# Editing a nanobody against bacterial lactoylglutathione lyase

Target, bacterial lactoylglutathione lyase: MRLAFTHIALHVADLDRSIQFYEDYCGLETVHLRDEPQGANVAWLAEPGKGDQFVVVLIDKGAPQPQPDGDFSHLGFALESKQAVDDVAARGGDLLAWPPRQAPYPVGYYCALKDPDGRFVEFSYGQPLGPGAELAESTGD

Starting nanobody, numbered sequentially rather than by an antibody scheme: QVQLQESGGGLVQAGGSLRLSCAASGSIPSIISMTWYRQAPGKQREWVATMYDDDDQYYASSVEGRFTLSRDNAKNTVYLQMNSLKPEDTAVYYCNLETLFKEYWGQGTQVTVSS

The two are predicted to dock like this:
């Protein structure tokens, strides 16, 4: 039996704002945009050149539910250095939810922003697990 | 109810020093962190430095090596020692207290660094 982890889909209140957030902070690009006659718009975002590997789907439909208090569910993105994490935190402005922190294995050095709908998006350096684990060793360049 | 009061701002020449204070008063719940932000006119608020409840400290690249956090737990006060100040450090500095239940903001203190 073969499986692949293909996507996560998120309802968003404002598709253009959410596309802009994920392109500006997360380095994703829109690989498909669907305009539905019934009023829902759908955008498919991926890392450049990796649309066949993993996709974030944004759906402009319904009302996004706020995360409950104490729910820290989040997406994660790997960066190439501690300074890159600090730069995201500084650039994030009012969006910064978790200021930078060094955590024990396997988390690494991280911060988080809130996306336009209030979801946490983590940016980390030094996580040895998952896609981008090779970046945890990049200081030996 | 928690109230935060920043103090220690002012006018200083480039290369000078200031020490900001953020004093917390009231019924203070379990503290997670205290963070300094700054905002210059016409710019977004910018993260400056954070001290966590275990005394771990983190600094934005623009201030690392020049700014130092410290704390006096008896006074519920966190300090930001700002050395080697530059005109680009000119901003209103805000402190933020994150607790298990909610966050609190101070009113801000103006720092002006003249060339």
């Amino acid at each position: 039996m073969r499986l692949a982890f293909t996507h996560i889909a998120l309802h968003v209140a404002d598709l253009d704002r959410s596309i802009q957030f994920y392109e500006d902070y997360c380095g994703l690009e829109t690989v498909h945009l669907r305009d539905e006659p019934q009023g829902a718009n759908v955008a498919w975002l991926a890392e450049p050149g990796k649309g066949d590997q993993f996709v974030v789907v944004l759906i402009d439909k319904g009302a996004p539910q706020p995360q409950p208090d104490g729910d820290f569910s989040h997406l994660g993105f790997a960066l190439e250095s501690k300074q890159a994490v600090d730069d995201v935190a500084a650039r994030g402005g009012d969006l910064l939810a978790w200021p930078p922190r060094q955590a024990p294995y396997p988390v690494g050095y991280y911060c988080a922003l809130k996306d336009p709908d209030g979801r946490f998006v983590e940016f980390s350096y030094g996580q040895p697990l998952g896609p981008g684990a090779e970046l945890a060793e990049s200081t030996g360049d | 109810q928690v109230q935060l009061q920043e103090s220690g701002g002012g006018l200083v020449q480039a290369g000078g020093s200031l020490r900001l204070s953020c004093a917390a008063s009231g019924s203070i719940p379990s503290i997670i962190s205290m963070t300094w932000y700054r905002q210059a006119p016409g710019k977004q608020r910018e993260w400056v430095a954070t001290m966590y409840d275990d005394d771990d400290q983190y600094y934005a690249s623009s201030v690392e090596g020049r700014f130092t956090l410290s704390r006096d737990n008896a006074k519920n006060t966190v300090y930001l020692q700002m050395n080697s100040l530059k005109p680009e450090d000119t901003a209103v500095y805000y402190c933020n207290l994150e607790t298990l239940f909610k966050e609190y903001w101070g009113q801000g203190t103006q720092v002006t660094v003249s060339s």

All structures and outcomes described here are computed predictions, and none has been checked by experiment.

## Y52F

The first candidate removes the hydroxyl from Y52 in the binder's CDR2. In the starting design, which serves as the initial reference, this tyrosine hydrogen-bonds to the backbone of target P99 and rests against target R101.

Y52F ranks lower and is not kept. It yields no reliable bound structure, so its contacts are unknown. Because phenylalanine preserves the ring, the likely cause is loss of the hydroxyl's hydrogen bond.

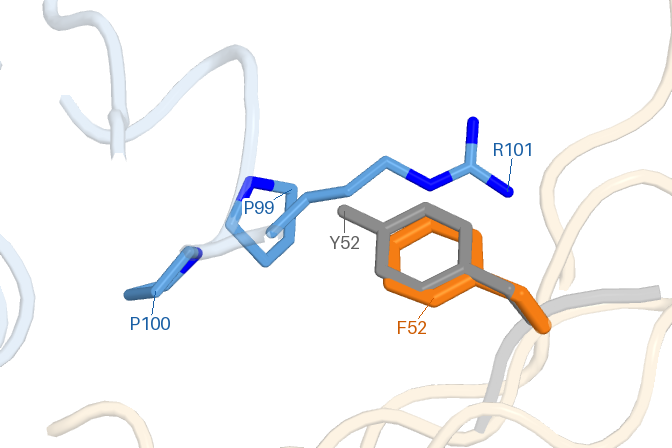
Y52F is overlaid on the reference pose, with the old side chain in gray, the new one in orange and target P99, P100 and R101 in blue. Dashes in these pictures mark polar contacts in a single prediction; the text counts only contacts that most of the models share.

## T35M

T35M lengthens a small CDR1 residue that only grazes target P99.

The candidate underperforms in silico, and T35 stays. Its placement on the target is uncertain, but methionine may be too long for the space beside the proline.

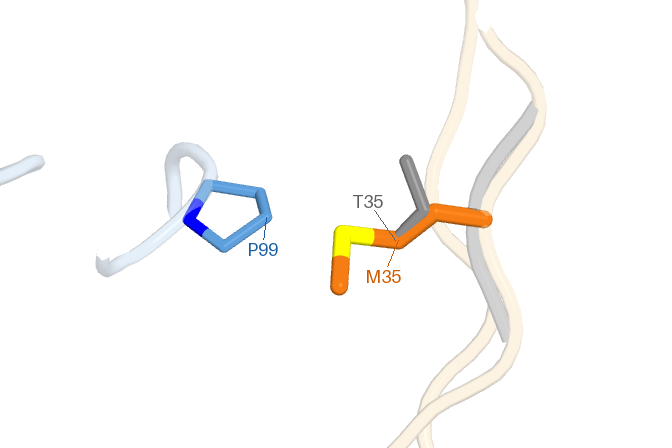
T35M is superimposed on the reference pose beside target P99.

## Y52Q and D53P

Two CDR2 neighbors change together. Y52Q replaces the tyrosine that contacts target P99 and R101, and D53P replaces an aspartate that forms a salt bridge with R101.

The pair is predicted to impair binding and is dropped. No dependable complex emerges. Glutamine lacks the aromatic ring, while proline removes a charge and constrains the backbone, so either edit could be responsible.

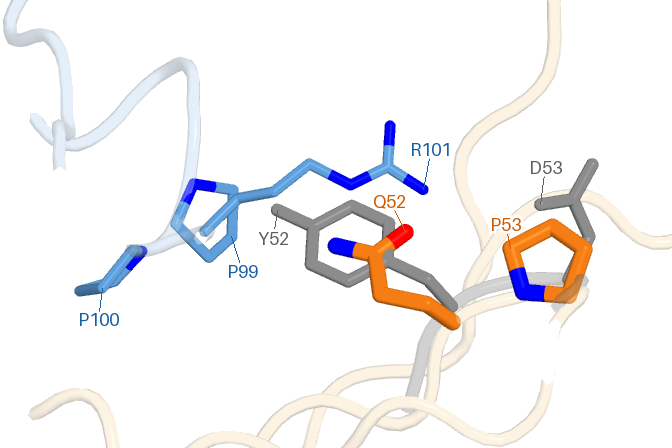
Y52Q and D53P are laid onto the reference pose with target P99, P100 and R101.

## Y52L

Y52L puts a branched aliphatic side chain in place of the tyrosine that bonds to target P99 and lies against R101.

This candidate ranks below the reference, which is unchanged. It cannot be positioned with confidence, but the result suggests that hydrophobic bulk alone does not substitute for a ring bearing a hydroxyl.

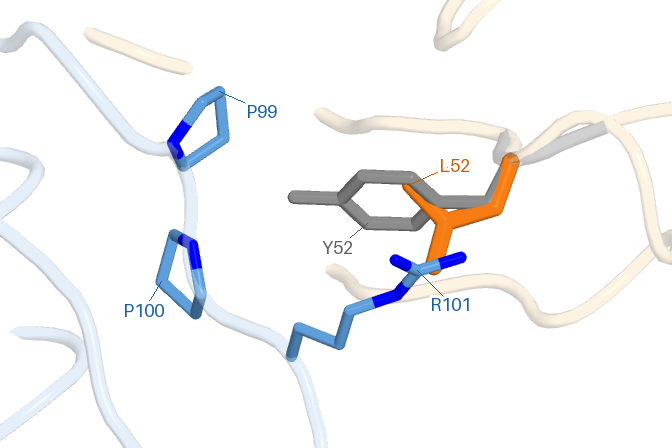
Y52L is shown on the reference pose near target P99, P100 and R101.

## S33Y

S33Y introduces a large aromatic residue in CDR1, where serine makes no stable contact with the target.

The candidate outperforms the starting design in silico and becomes the reference. Y33 lies against target P99, and elsewhere binder S61 gains a hydrogen bond to target Q83. Aromatic rings pair well with proline rings, so the tyrosine probably helps by reaching a surface that serine leaves uncovered.

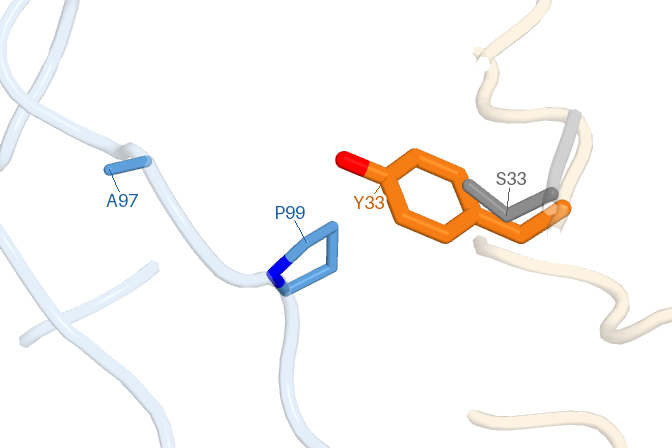
S33Y is shown with target A97 and P99.

## I31V and K102G

I31V shortens a CDR1 side chain, and K102G removes one from CDR3. Neither original residue has a steady partner on the target.

The candidate ranks far lower, and both edits are discarded. It has no reliable binding pose, and the reference's contacts do not explain the drop. An indirect effect through loop shape or charge is possible.

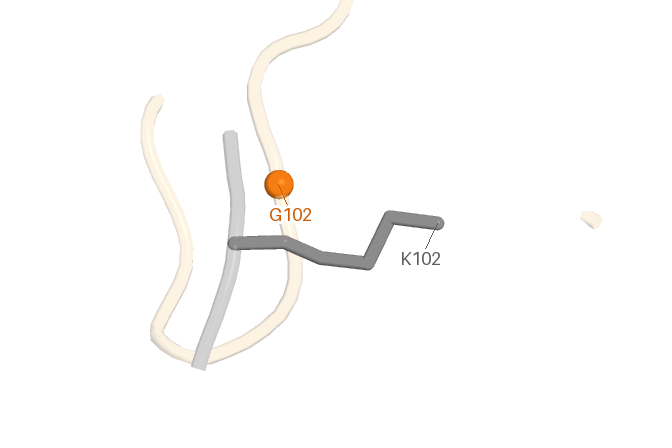
K102G is shown with no target residue close enough to draw.

## D54W and Y58T

In CDR2, D54W replaces an aspartate that pairs with target R101. Y58T replaces a tyrosine that lies against target P100, R101, Q102 and Y109 and hydrogen-bonds to the Q102 backbone.

Together they are predicted to impair binding severely, so the reference stands. The new contacts cannot be determined. Tryptophan cannot form the salt bridge and threonine cannot cover the same area as tyrosine, and either loss may contribute.

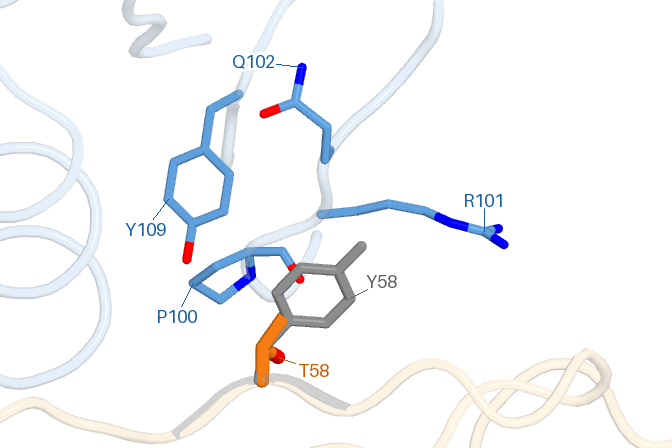
Y58T is overlaid on the reference pose among target P100, R101, Q102 and Y109.

## Y33R, Y58W and Y59W

Three binder tyrosines change in Y33R, Y58W and Y59W. Y33 rests on target P99, Y58 spans target P100 to Q102 and Y109, and Y59 just brushes target D86.

The candidate underperforms by a wide margin in silico and is set aside. No trustworthy complex is obtained. Arginine may suit the proline surface poorly, or the larger tryptophans may not fit, but the effects cannot be separated.

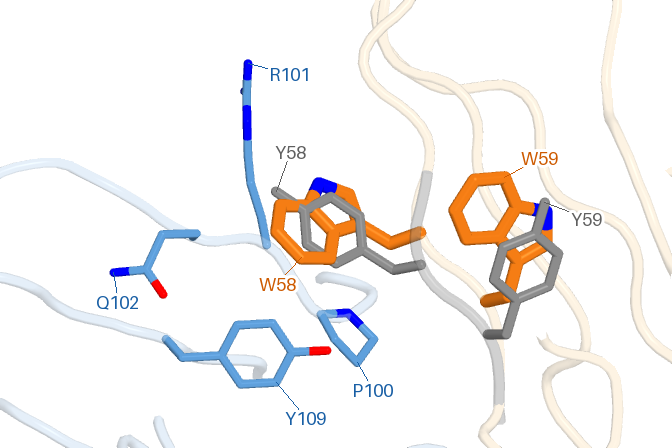
Y58W and Y59W appear with target P100, R101, Q102 and Y109.

## Y52W, K102G and E103Q

Y52W enlarges the ring that meets target P99 and R101. K102G and E103Q neutralize two CDR3 residues with no lasting target contact.

This combination ranks lower and is not adopted. W52 lies against both P99 and R101 but lacks the backbone hydrogen bond, while binder G102 and Q103 remain unengaged. The missing bond is a plausible cause, consistent with Y52F and Y52L, although the CDR3 edits may also matter.

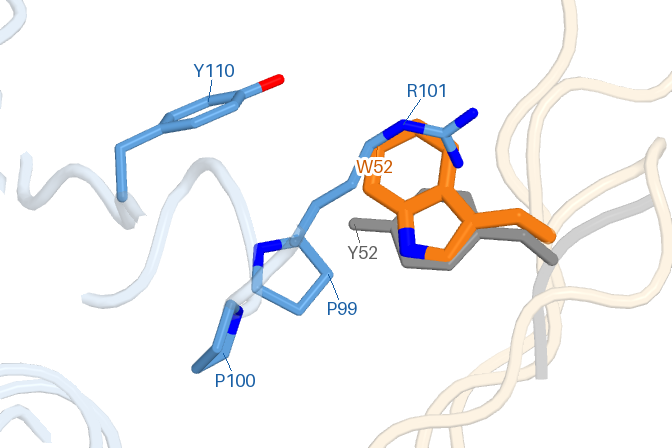
Y52W is shown beside target P99, P100, R101 and Y110.

## D55G and F101G

D55G in CDR2 and F101G in CDR3 each remove a side chain that has no persistent contact with the target.

The pair is predicted to improve binding and joins S33Y in the reference. Neither glycine acquires a stable contact, so direct interactions do not account for the gain. Glycine may let one or both loops adopt a more suitable conformation.

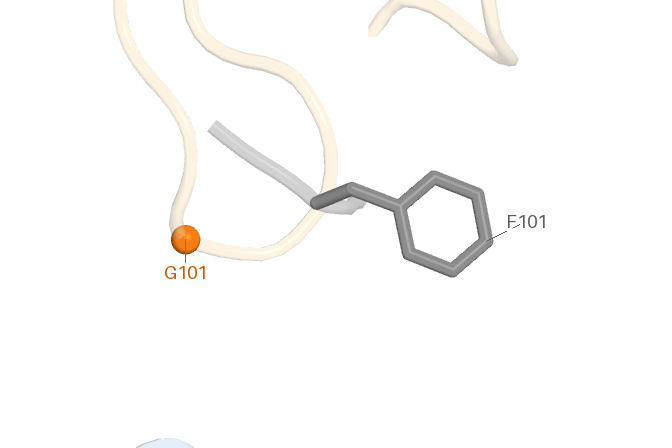
F101G is shown with the earlier binder laid onto the new pose and no target residue within drawing range.

## M34L and Y52W

M34L alters a CDR1 residue that does not steadily engage the target. Y52W replaces the tyrosine that bonds to the target's P99 backbone and touches R101.

The candidate falls far below the reference, and neither edit is carried forward. W52 again contacts P99 and R101 without the hydrogen bond, and L34 finds no target partner. The pattern at position 52 points to the lost bond, though this candidate alone cannot exclude a role for M34L.

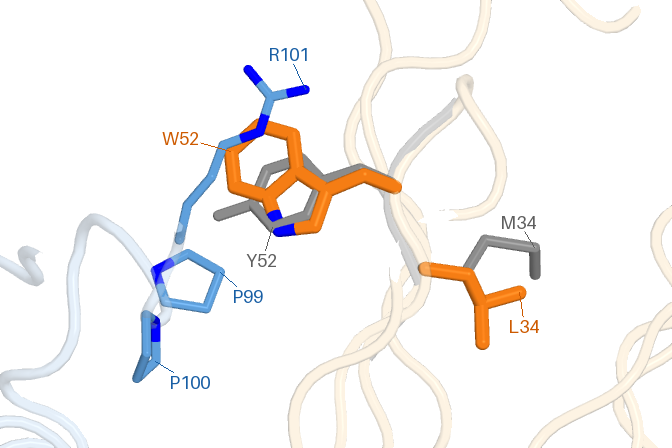
Y52W and M34L appear with target P99, P100 and R101.

## S30G and I31V

S30G and I31V trim adjacent CDR1 residues, neither of which maintains a target contact.

The edits are predicted to be harmless, with about the same rank, and the reference is retained. G30 and V31 also lack stable contacts. This hints that the large drop with I31V and K102G arises from K102G or from that pairing, although the reference has changed in between.

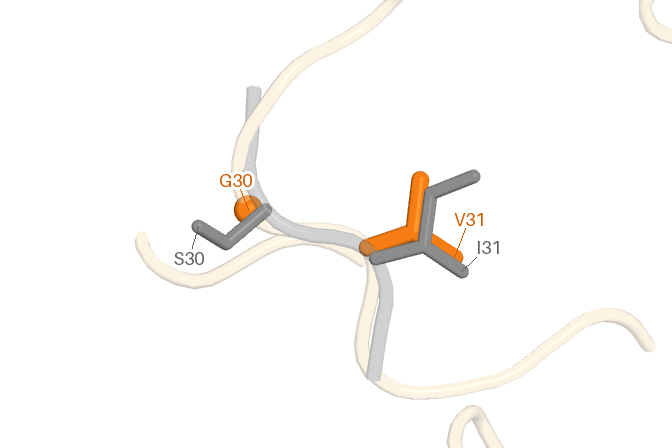
S30G and I31V are shown with no target residue near enough to include.

## P29T, S30G and I31V

This candidate combines P29T with S30G and I31V. None of the three original CDR1 residues consistently touches the target.

Its rank is essentially unchanged, and the edits are not kept. The replacements make no steady contacts either, which suggests that this stretch tolerates modest changes because it contributes little to the interface.

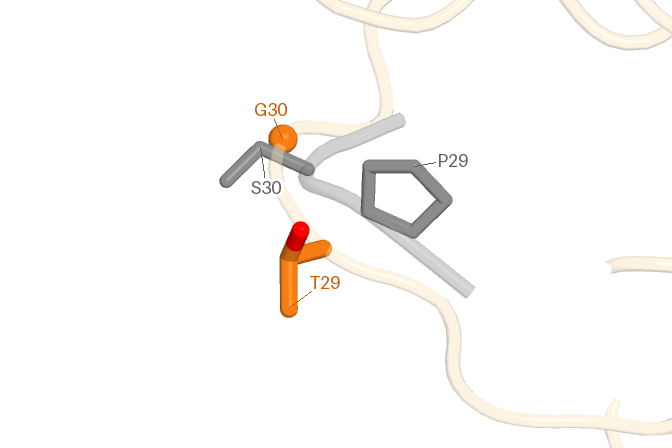
P29T and S30G are shown with no target residue in drawing range.

## Y58V and Y59I

Y58V and Y59I exchange two CDR2 rings for branched aliphatic groups. In the reference, Y58 contacts target P100, R101 and Y109 and bonds to the Q102 backbone, while Y59 only skims target D86.

The pair is predicted to be very harmful and is rejected. V58 still touches P100 and Y109 but loses R101 and the hydrogen bond, and I59 remains marginal at D86. Elsewhere, binder Y52 gains a hydrogen bond to the target's P100 backbone, and binder S61 gains one to D86. Binder W47 loses contact with target A90, and binder E64 no longer sits near the like-charged D86. The losses at position 58 probably outweigh the favorable shifts, although the two edits are not tested separately.

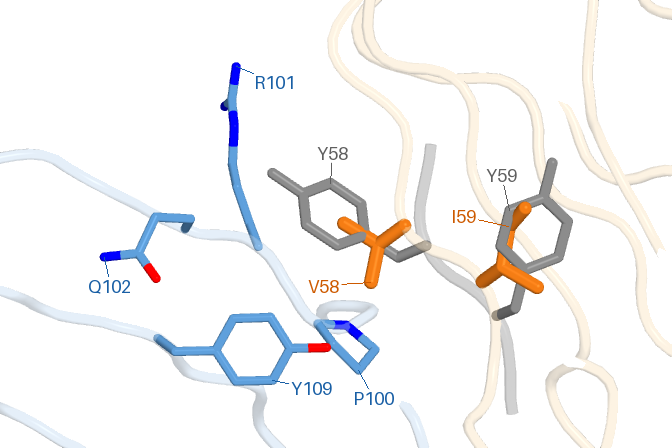
Y58V and Y59I are shown with target P100, R101, Q102 and Y109.

## M34L, E98K and L100S

M34L in CDR1 accompanies two CDR3 edits: E98K reverses a charge, and L100S makes a hydrophobic position polar. None of the original residues holds a steady target contact.

The candidate ranks higher and becomes the reference. The new residues have no stable target partners, so their contacts leave the gain unexplained, and no single edit can be credited. Loop conformation or overall charge may be involved. The presence of M34L here supports Y52W as the more likely cause of their earlier joint decline.

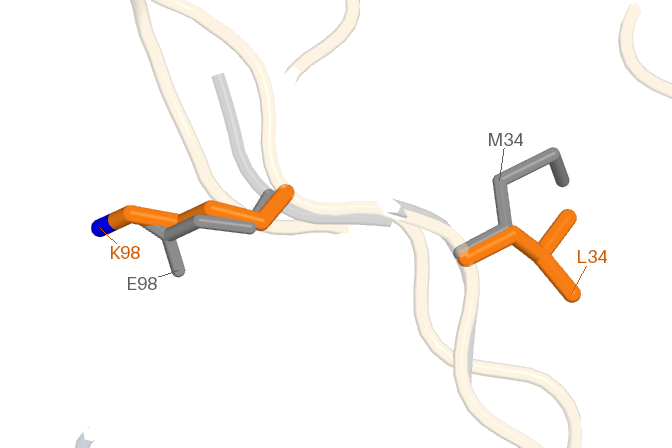
M34L and E98K are shown with no target residue close enough to appear.

## The resulting design

The best design carries S33Y, M34L, D55G, E98K, L100S and F101G. It ranks far above the starting nanobody, and its interface is predicted with moderate confidence.

Final sequence: QVQLQESGGGLVQAGGSLRLSCAASGSIPSIIYLTWYRQAPGKQREWVATMYDDGDQYYASSVEGRFTLSRDNAKNTVYLQMNSLKPEDTAVYYCNLKTSGKEYWGQGTQVTVSS

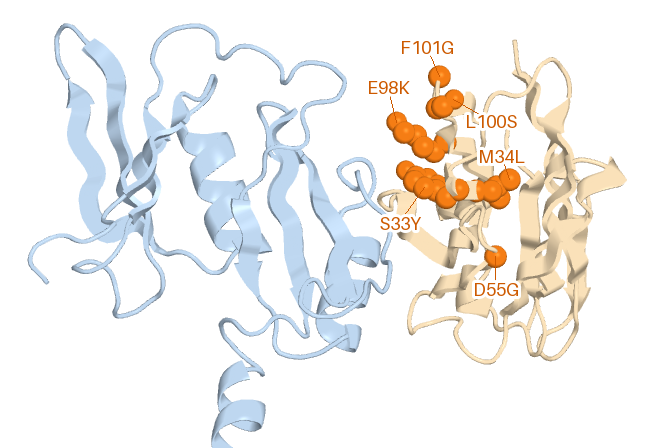
The whole final complex is shown with the target in pale blue, the binder in pale orange and the side chains that differ from the start as orange spheres.

## What the predictions favor for this target

The predictions favor aromatic side chains around the target loop that contains P99, P100, R101 and Q102. Binder Y52 bonds to the P99 backbone and rests on R101, while binder Y58 bonds to the Q102 backbone and covers P100 to Q102 and target Y109. Binder Y33 joins T50 against P99 and, in the final model, also bonds to the backbone of target A97. Tyrosine appears to suit all three aromatic positions because it offers both a flat packing surface and a hydroxyl for exposed backbone groups.

The binder's framework supplies a second patch. Its W47 lies against target D86, A89, A90, L96 and P100, its Y37 against L96, and its E46 against A90. Binder D54 and R45 form salt bridges with target R101 and D94, respectively, and binder S61 bonds to target Q83. These contacts suggest keeping aromatics at 37 and 47, an acid at 54, a base at 45 and a small polar residue at 61, though none is edited alone. The initial salt bridge from binder D53 is absent from the final model, and binder E64 remains near target D86, a possible repulsion that no edit addresses.

The predictions argue against replacing binder Y52 or Y58, even with other aromatics, and against methionine at position 35. Every candidate containing K102G also ranks lower, though always alongside other edits. Binder positions 29 to 31 appear tolerant of modest changes, while edits to other non-contacting loop residues can move the rank in either direction for reasons the contacts do not reveal.